# Shaping a minibinder for archaeal ribonuclease P protein component 1

The target is ribonuclease P protein component 1 from Archaea, part of the enzyme that trims the 5′ leader from precursor tRNA. The binding site consists mostly of strands, with a neighboring loop, and faces helices 3 and 4 of an 87-residue minibinder.

Target sequence: MITPYNILRHELIGLDVEIVEASNPSLVGVKGRVVDETRNTLIIEKSNGKEIVVPKDIAVFKFKLGDNKYVKVIGSLLIGRPEDRLKRKIKNIYPY

Starting binder sequence: GLRELMRARRRADREIERVLRRASPRSARDVQIAFDALMARPADEDLFFALLRALRRNVGDPGAFRRARKRARRFSNAGIAEARRLQ

This is the structural model for those sequences.
Amino acid sequence: MITPYNILRHELIGLDVEIVEASNPSLVGVKGRVVDETRNTLIIEKSNGKEIVVPKDIAVFKFKLGDNKYVKVIGSLLIGRPEDRLKRKIKNIYPY
Amino acid sequence: GLRELMRARRRADREIERVLRRASPRSARDVQIAFDALMARPADEDLFFALLRALRRNVGDPGAFRRARKRARRFSNAGIAEARRLQ
């Protein structure tokens, strides 16, 4: 189950998403479902079926986690694939 | 309609079969299970996204992933449309 506490380590494919802040103003308010992610981008399918490619580090995303449950994530924290994000957390836990 | 659903099913099946032929036995099993579920209930959009996750985890070739996603999405959409027509 995806939660606000594990979303940085979770696969994002399938999540409802809204772009709530972005350096490109035309992206603000765009909603859809995540259909793919790369190291640096999210691919979002809008309700009209069109896909957009959004650089992770230029936006703040709001993901739906469940009924009336949402989380806003600064997109730069999503850089990397899920397996890479998991590795980053493990390294940060261990002391020097 | 049903003709469109069956056409979309065939096209999705062809792309998935292509993926399965190049996959390890473990990867093929994961993708097949997810695709079989979608074939049984094509109007269930959650099953489409389950297939997408299986494909992303198991298909390394970006072109193959994108083609399979496209055909599976068309099949899923056709299933949703047919289910709505029958209500």
């Amino acid at each position: 189950m995806i939660t606000p506490y594990n979303i940085l380590r979770h696969e994002l494919i399938g999540l409802d998403v809204e772009i709530v802040e972005a350096s490109n103003p035309s992206l603000v308010g765009v909603k859809g479902r995540v259909v793919d992610e790369t190291r640096n981008t999210l691919i979002i399918e809008k309700s009209n079926g069109k896909e957009i490619v959004v650089p992770k580090d230029i936006a703040v995303f709001k993901f739906k986690l469940g009924d009336n449950k949402y989380v806003k994530v600064i997109g730069s924290l999503l850089i990397g694939r899920p397996e890479d994000r998991l590795k980053r957390k493990i390294k940060n836990i261990y002391p020097y | 309609g049903l003709r469109e659903l069956m056409r979309a099913r065939r096209r999705a099946d062809r792309e998935i079969e292509r993926v399965l032929r190049r996959a390890s036995p473990r990867s093929a099993r994961d993708v097949q299970i997810a695709f079989d579920a979608l074939m049984a209930r094509p109007a269930d959009e959650d099953l489409f996204f389950a297939l997408l996750r299986a494909l992303r985890r198991n298909v390394g070739d970006p072109g193959a992933f994108r083609r399979a996603r496209k055909r599976a999405r068309r099949f899923s959409n056709a299933g949703i449309a047919e289910a709505r027509r029958l209500q």

All structures and binding effects here are computed; none was measured experimentally. Each round mutates the binder and compares it with the baseline, the best design so far.

## Helix 3 and its neighbors

Binder Leu52 rests against target Ile13 and Val35. What does Leu52Ile do?

The ranking is essentially unchanged, and leucine stays. Ile52 touches only target Ile13, while binder Lys70 gains a salt bridge to target Glu51. Either hydrophobic shape seems acceptable.

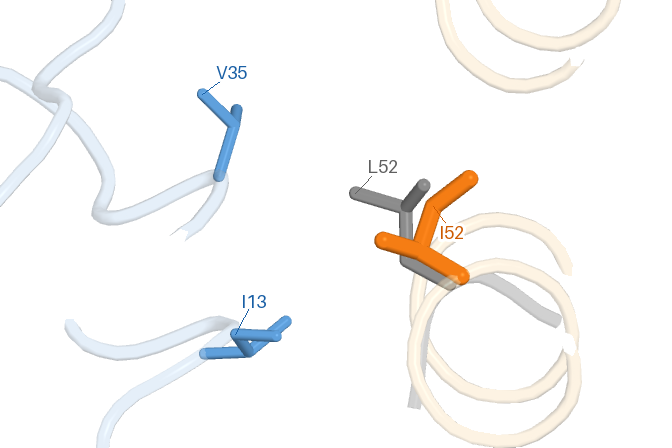
Leu52Ile is shown with the old side chain in gray, the new one in orange, and target Ile13 and Val35 in blue. Here and below, any dashes link polar atoms that lie close in one sampled model; some don't hold up in repeat predictions, and the text doesn't count them.

Binder Arg56 touches target Ile13 and pairs with target Asp36, with target Arg81 nearby. How does Arg56Lys fare?

Predicted binding is stronger, and the mutation joins the baseline. Lys56 keeps both contacts and adds a hydrogen bond to the backbone of target Glu37. The shorter side chain may also ease repulsion from target Arg81.

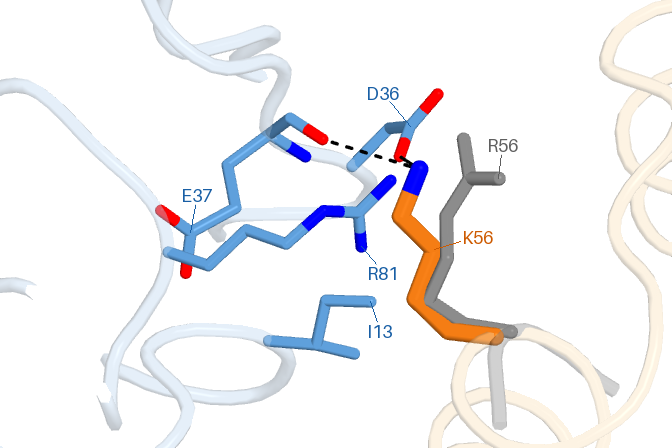
Arg56Lys appears with target Ile13, Asp36, Glu37 and Arg81.

Binder Asp46, on helix 3, has no consistent target contact. What follows from Asp46Glu?

The modelled interface improves, so Glu46 is carried forward. It forms a salt bridge with target Arg33, probably because the extra methylene brings its carboxylate within reach.

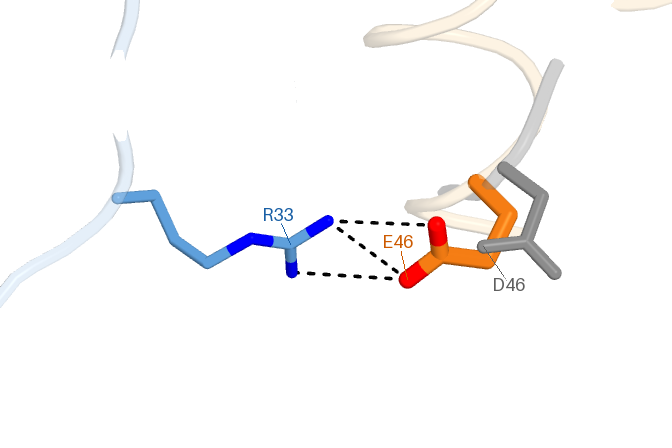
Asp46Glu appears with target Arg33.

Binder Arg57 on helix 3 pairs with target Glu11, while Arg69 on helix 4 lies against target Val35 and pairs with target Glu51. What happens with Arg57Lys and Arg69Gln together?

The variant ranks far lower and is set aside. Lys57 has no lasting contact, and Gln69 makes only a hydrogen bond to target Glu51. The lost salt bridges are a likely cause, but this round cannot separate the two mutations.

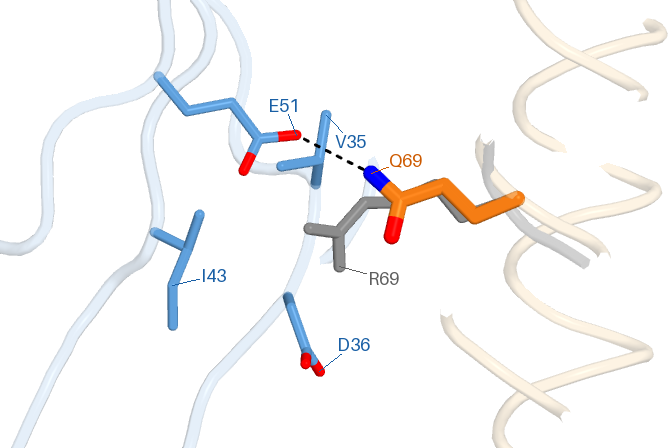
Arg69Gln appears with target Val35, Asp36, Ile43 and Glu51.

Binder Phe49, on helix 3, covers target Gly14 and Arg33. What is the effect of Phe49Asp?

It is computed to be strongly unfavorable, and Phe49 stays. The binder can no longer be placed reliably. Glycine leaves backbone exposed for a flat ring to cover, a job that a short, charged aspartate probably cannot do.

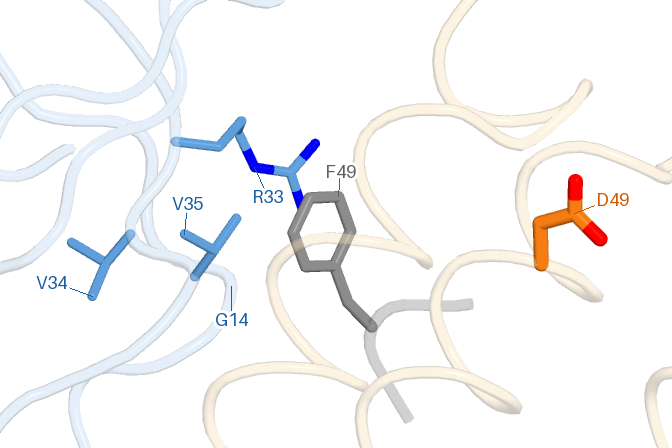
Phe49Asp is overlaid on the earlier pose beside target Gly14, Arg33, Val34 and Val35.

## Helix 1

Neither Asp13 nor Glu15 of the binder touches the target consistently. How does Asp13Ser with Glu15Arg compare?

The pair ranks higher, and both mutations enter the baseline. Neither new residue makes a lasting target contact, so the contacts do not explain the gain, and the share of each is unknown.

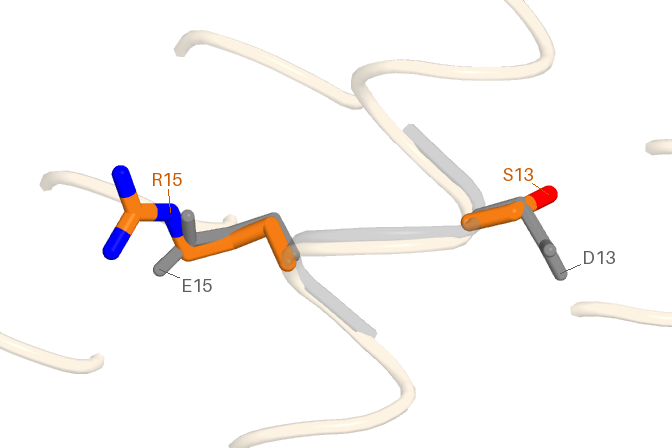
Asp13Ser and Glu15Arg are shown, with no target residue near enough to draw.

## The face formed by helices 3 and 4

Binder Phe49 sits over target Gly14 and Arg33, and Arg73 on helix 4 pairs with target Glu45. What comes of Phe49Glu plus Arg73Val?

The modelled interface deteriorates sharply, and the baseline stands. No dependable pose emerges. Placing a charge at the ring's site and removing a salt bridge could each contribute.

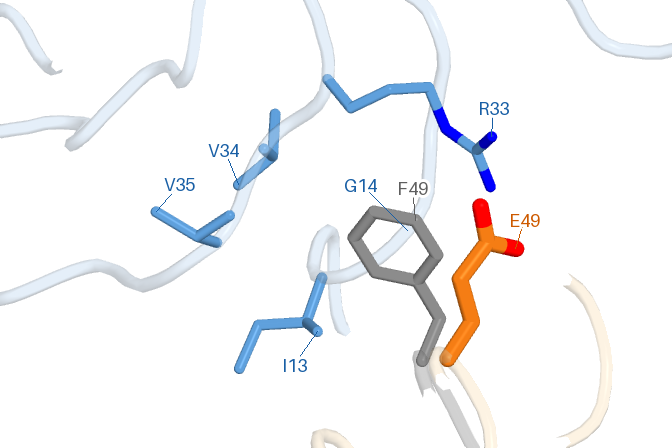
Phe49Glu is overlaid on the earlier pose near target Ile13, Gly14, Arg33 and Val35.

Binder Arg69 spans target Val35 and Glu51. How does Arg69Val do on its own?

Predicted binding is much weaker, so arginine remains. The variant's placement is uncertain. Valine is hydrophobic but presumably too short to replace arginine's packing, and it offers no charge to target Glu51.

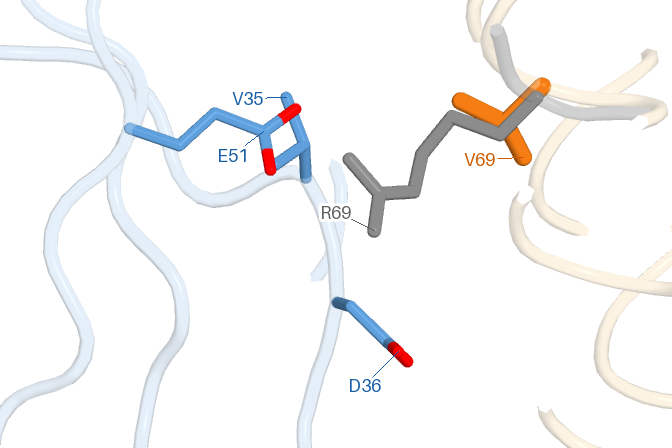
Arg69Val appears with target Val35, Asp36 and Glu51.

On helix 4, binder Phe65 leans on target Asp36, and binder Arg73 pairs with target Glu45. What do Phe65Arg and Arg73His do together?

They are computed to be highly unfavorable, and neither is kept. Arg65 touches target Asp36, forms a salt bridge with it and hydrogen-bonds to the backbone of target Glu37, while His73 makes only a hydrogen bond to target Glu45. Elsewhere, binder Lys56 gains packing against target Glu37 and binder Arg69 pairs with target Asp36, but binder Glu46 loses its bridge to target Arg33. The lost bridges, or positive charges crowding around one aspartate, may outweigh the additions.

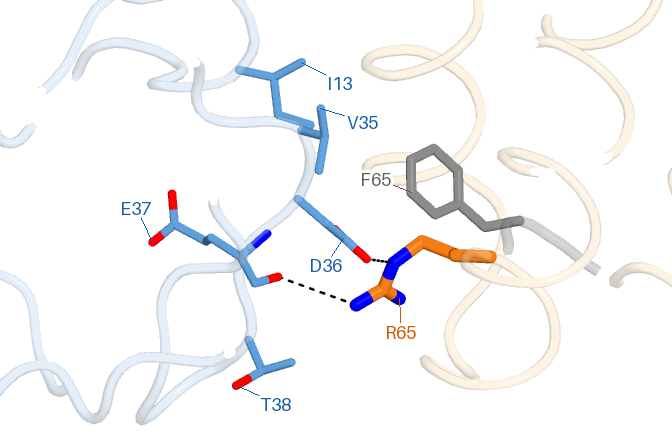
Phe65Arg appears with target Ile13, Val35, Asp36, Glu37 and Thr38.

Binder Glu46 pairs with target Arg33. Where does Glu46Phe rank?

It ranks far lower, leaving Glu46 in place, and yields no reliable pose. The missing salt bridge is probably only part of the reason, since Asp46 also lacked it. A bulky ring may fit poorly at this polar spot.

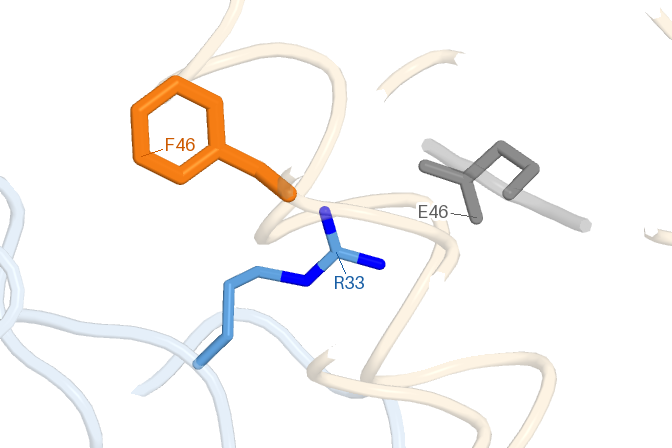
Glu46Phe is overlaid on the earlier pose beside target Arg33.

Binder Lys56 engages target Ile13, Asp36 and Glu37, while binder Arg73 reaches target Glu45. What results from Lys56Thr with Arg73Ala?

Predicted binding is far weaker, and both mutations are dropped. The model cannot settle on a placement. Each substitution removes a positive charge facing an acidic residue, so either or both may be responsible.

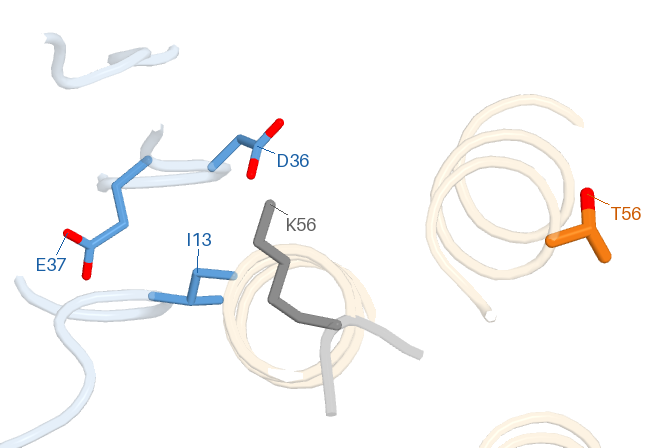
Lys56Thr is overlaid on the earlier pose beside target Ile13, Asp36 and Glu37.

## The aromatic positions

Binder Phe49 covers target Gly14 and Arg33, and binder Phe65 meets target Asp36. How does the design respond to Phe49Ala and Phe65Asp?

The modelled interface deteriorates severely, so both rings stay. With no trustworthy pose, the explanation is tentative: alanine would cover little surface, and Asp65 could repel target Asp36.

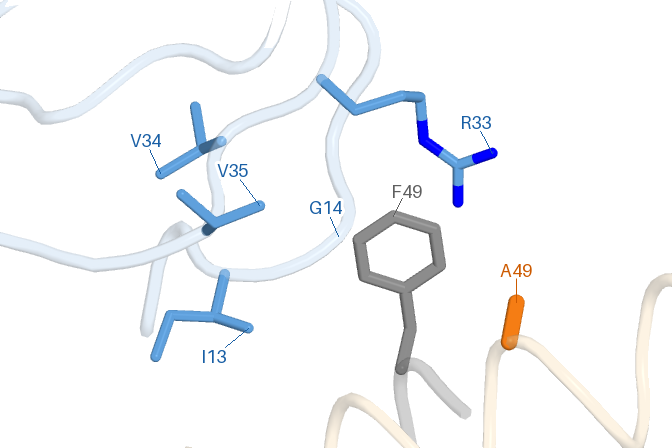
Phe49Ala is overlaid on the earlier pose near target Ile13, Gly14, Arg33 and Val35.

Starting from those same ring contacts, what about Phe49Tyr with Phe65Leu?

This pair ranks lower and is not adopted. Tyr49 still covers target Gly14 and Arg33, but Leu65 only grazes target Asp36, which gains a salt bridge from binder Arg69. Leucine may offer too little surface, though this round alone cannot tell.

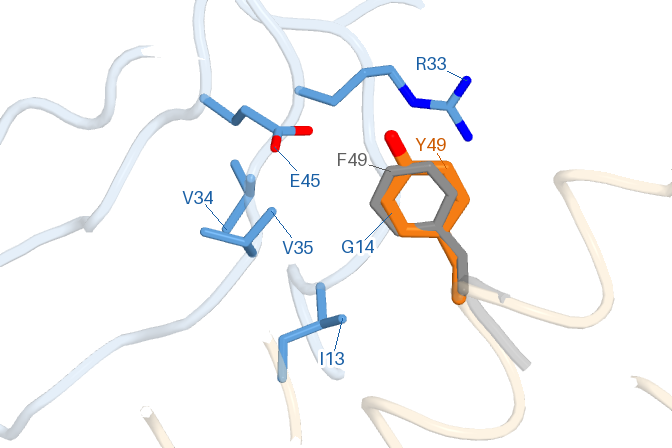
Phe49Tyr, from the paired variant, appears with target Ile13, Gly14, Arg33 and Val35.

What if Phe49Tyr alone alters the ring over target Gly14 and Arg33?

Predicted binding is about the same, and the baseline keeps phenylalanine. Tyrosine makes the same contacts, suggesting that either ring suits the site. This points to Phe65Leu as the likely cost in the previous round.

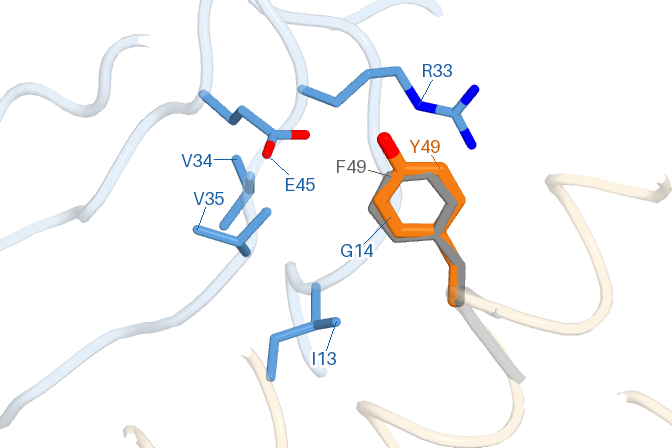
Phe49Tyr alone appears with target Ile13, Gly14, Arg33 and Val35.

## The target's acidic residues

Binder Lys56 touches target Ile13, pairs with target Asp36 and hydrogen-bonds to the backbone of target Glu37. What does Lys56Asn change?

The mutation is computed to be unfavorable, and lysine is retained. Asn56 keeps only the contact with target Ile13, and binder Arg53 loses its hydrogen bond to that residue's backbone. Binder Phe49 gains packing against target Val35 and binder Arg69 pairs with target Asp36, apparently without making up for lysine's charge and reach.

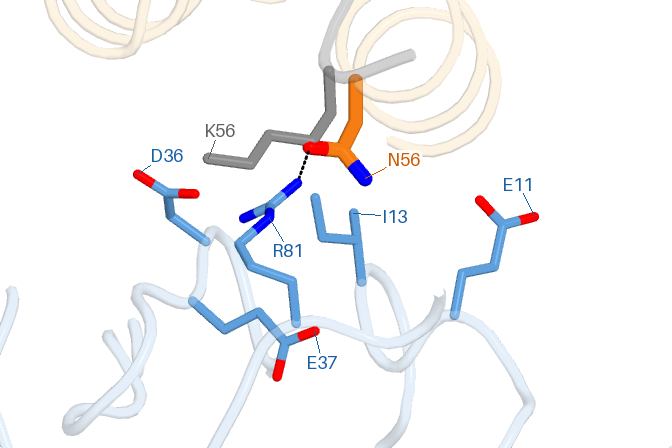
Lys56Asn appears with target Glu11, Ile13, Asp36, Glu37 and Arg81.

Binder Arg69 contacts target Val35 and Glu51, and binder Arg73 pairs with target Glu45. How do Arg69Leu and Arg73Met fare together?

The variant ranks much lower and is discarded. Its pose is unresolved. These side chains keep some bulk but cannot form salt bridges, which suggests that at least one of the positions needs its charge.

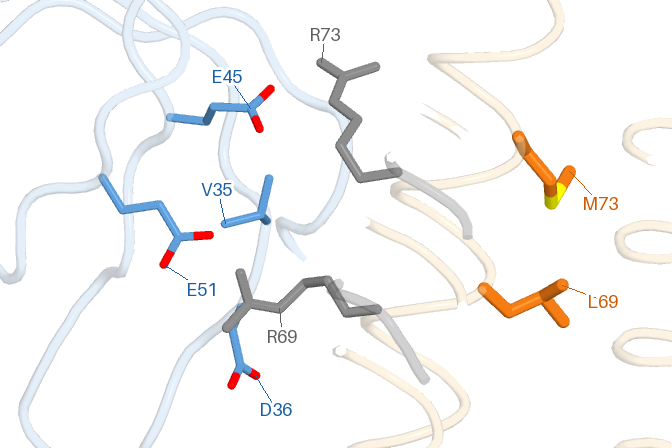
Arg69Leu and Arg73Met are overlaid on the earlier pose beside target Val35, Asp36, Glu45 and Glu51.

## The whole interface

The best design carries Arg56Lys, Asp46Glu, Asp13Ser and Glu15Arg. It ranks far higher than the start, and its interface is predicted with confidence.

Its sequence: GLRELMRARRRASRRIERVLRRASPRSARDVQIAFDALMARPADEELFFALLRALKRNVGDPGAFRRARKRARRFSNAGIAEARRLQ

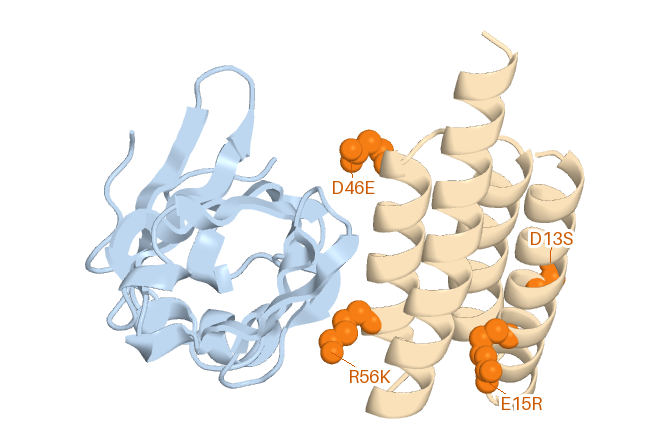
The final complex shows the target in pale blue and the binder in pale orange, with side chains that differ from the start as orange spheres.

On binder helix 3, the predictions favor an aromatic ring at 49 over target Gly14 and Arg33, leucine or isoleucine at 52 against target Ile13, glutamate at 46 for target Arg33, and lysine at 56 for target Asp36 and the Glu37 backbone. Binder Arg53 and Arg57 engage the loop around target Glu11, though neither is tested alone.

On helix 4, they favor arginine at 69, spanning target Val35 and Glu51. Phenylalanine at 65 and arginine at 73 also appear preferred, on the evidence of paired mutations. The computed results argue against small or acidic residues at 49, a bulky ring at 46, and neutral replacements for the positive side chains that face the target's acidic residues.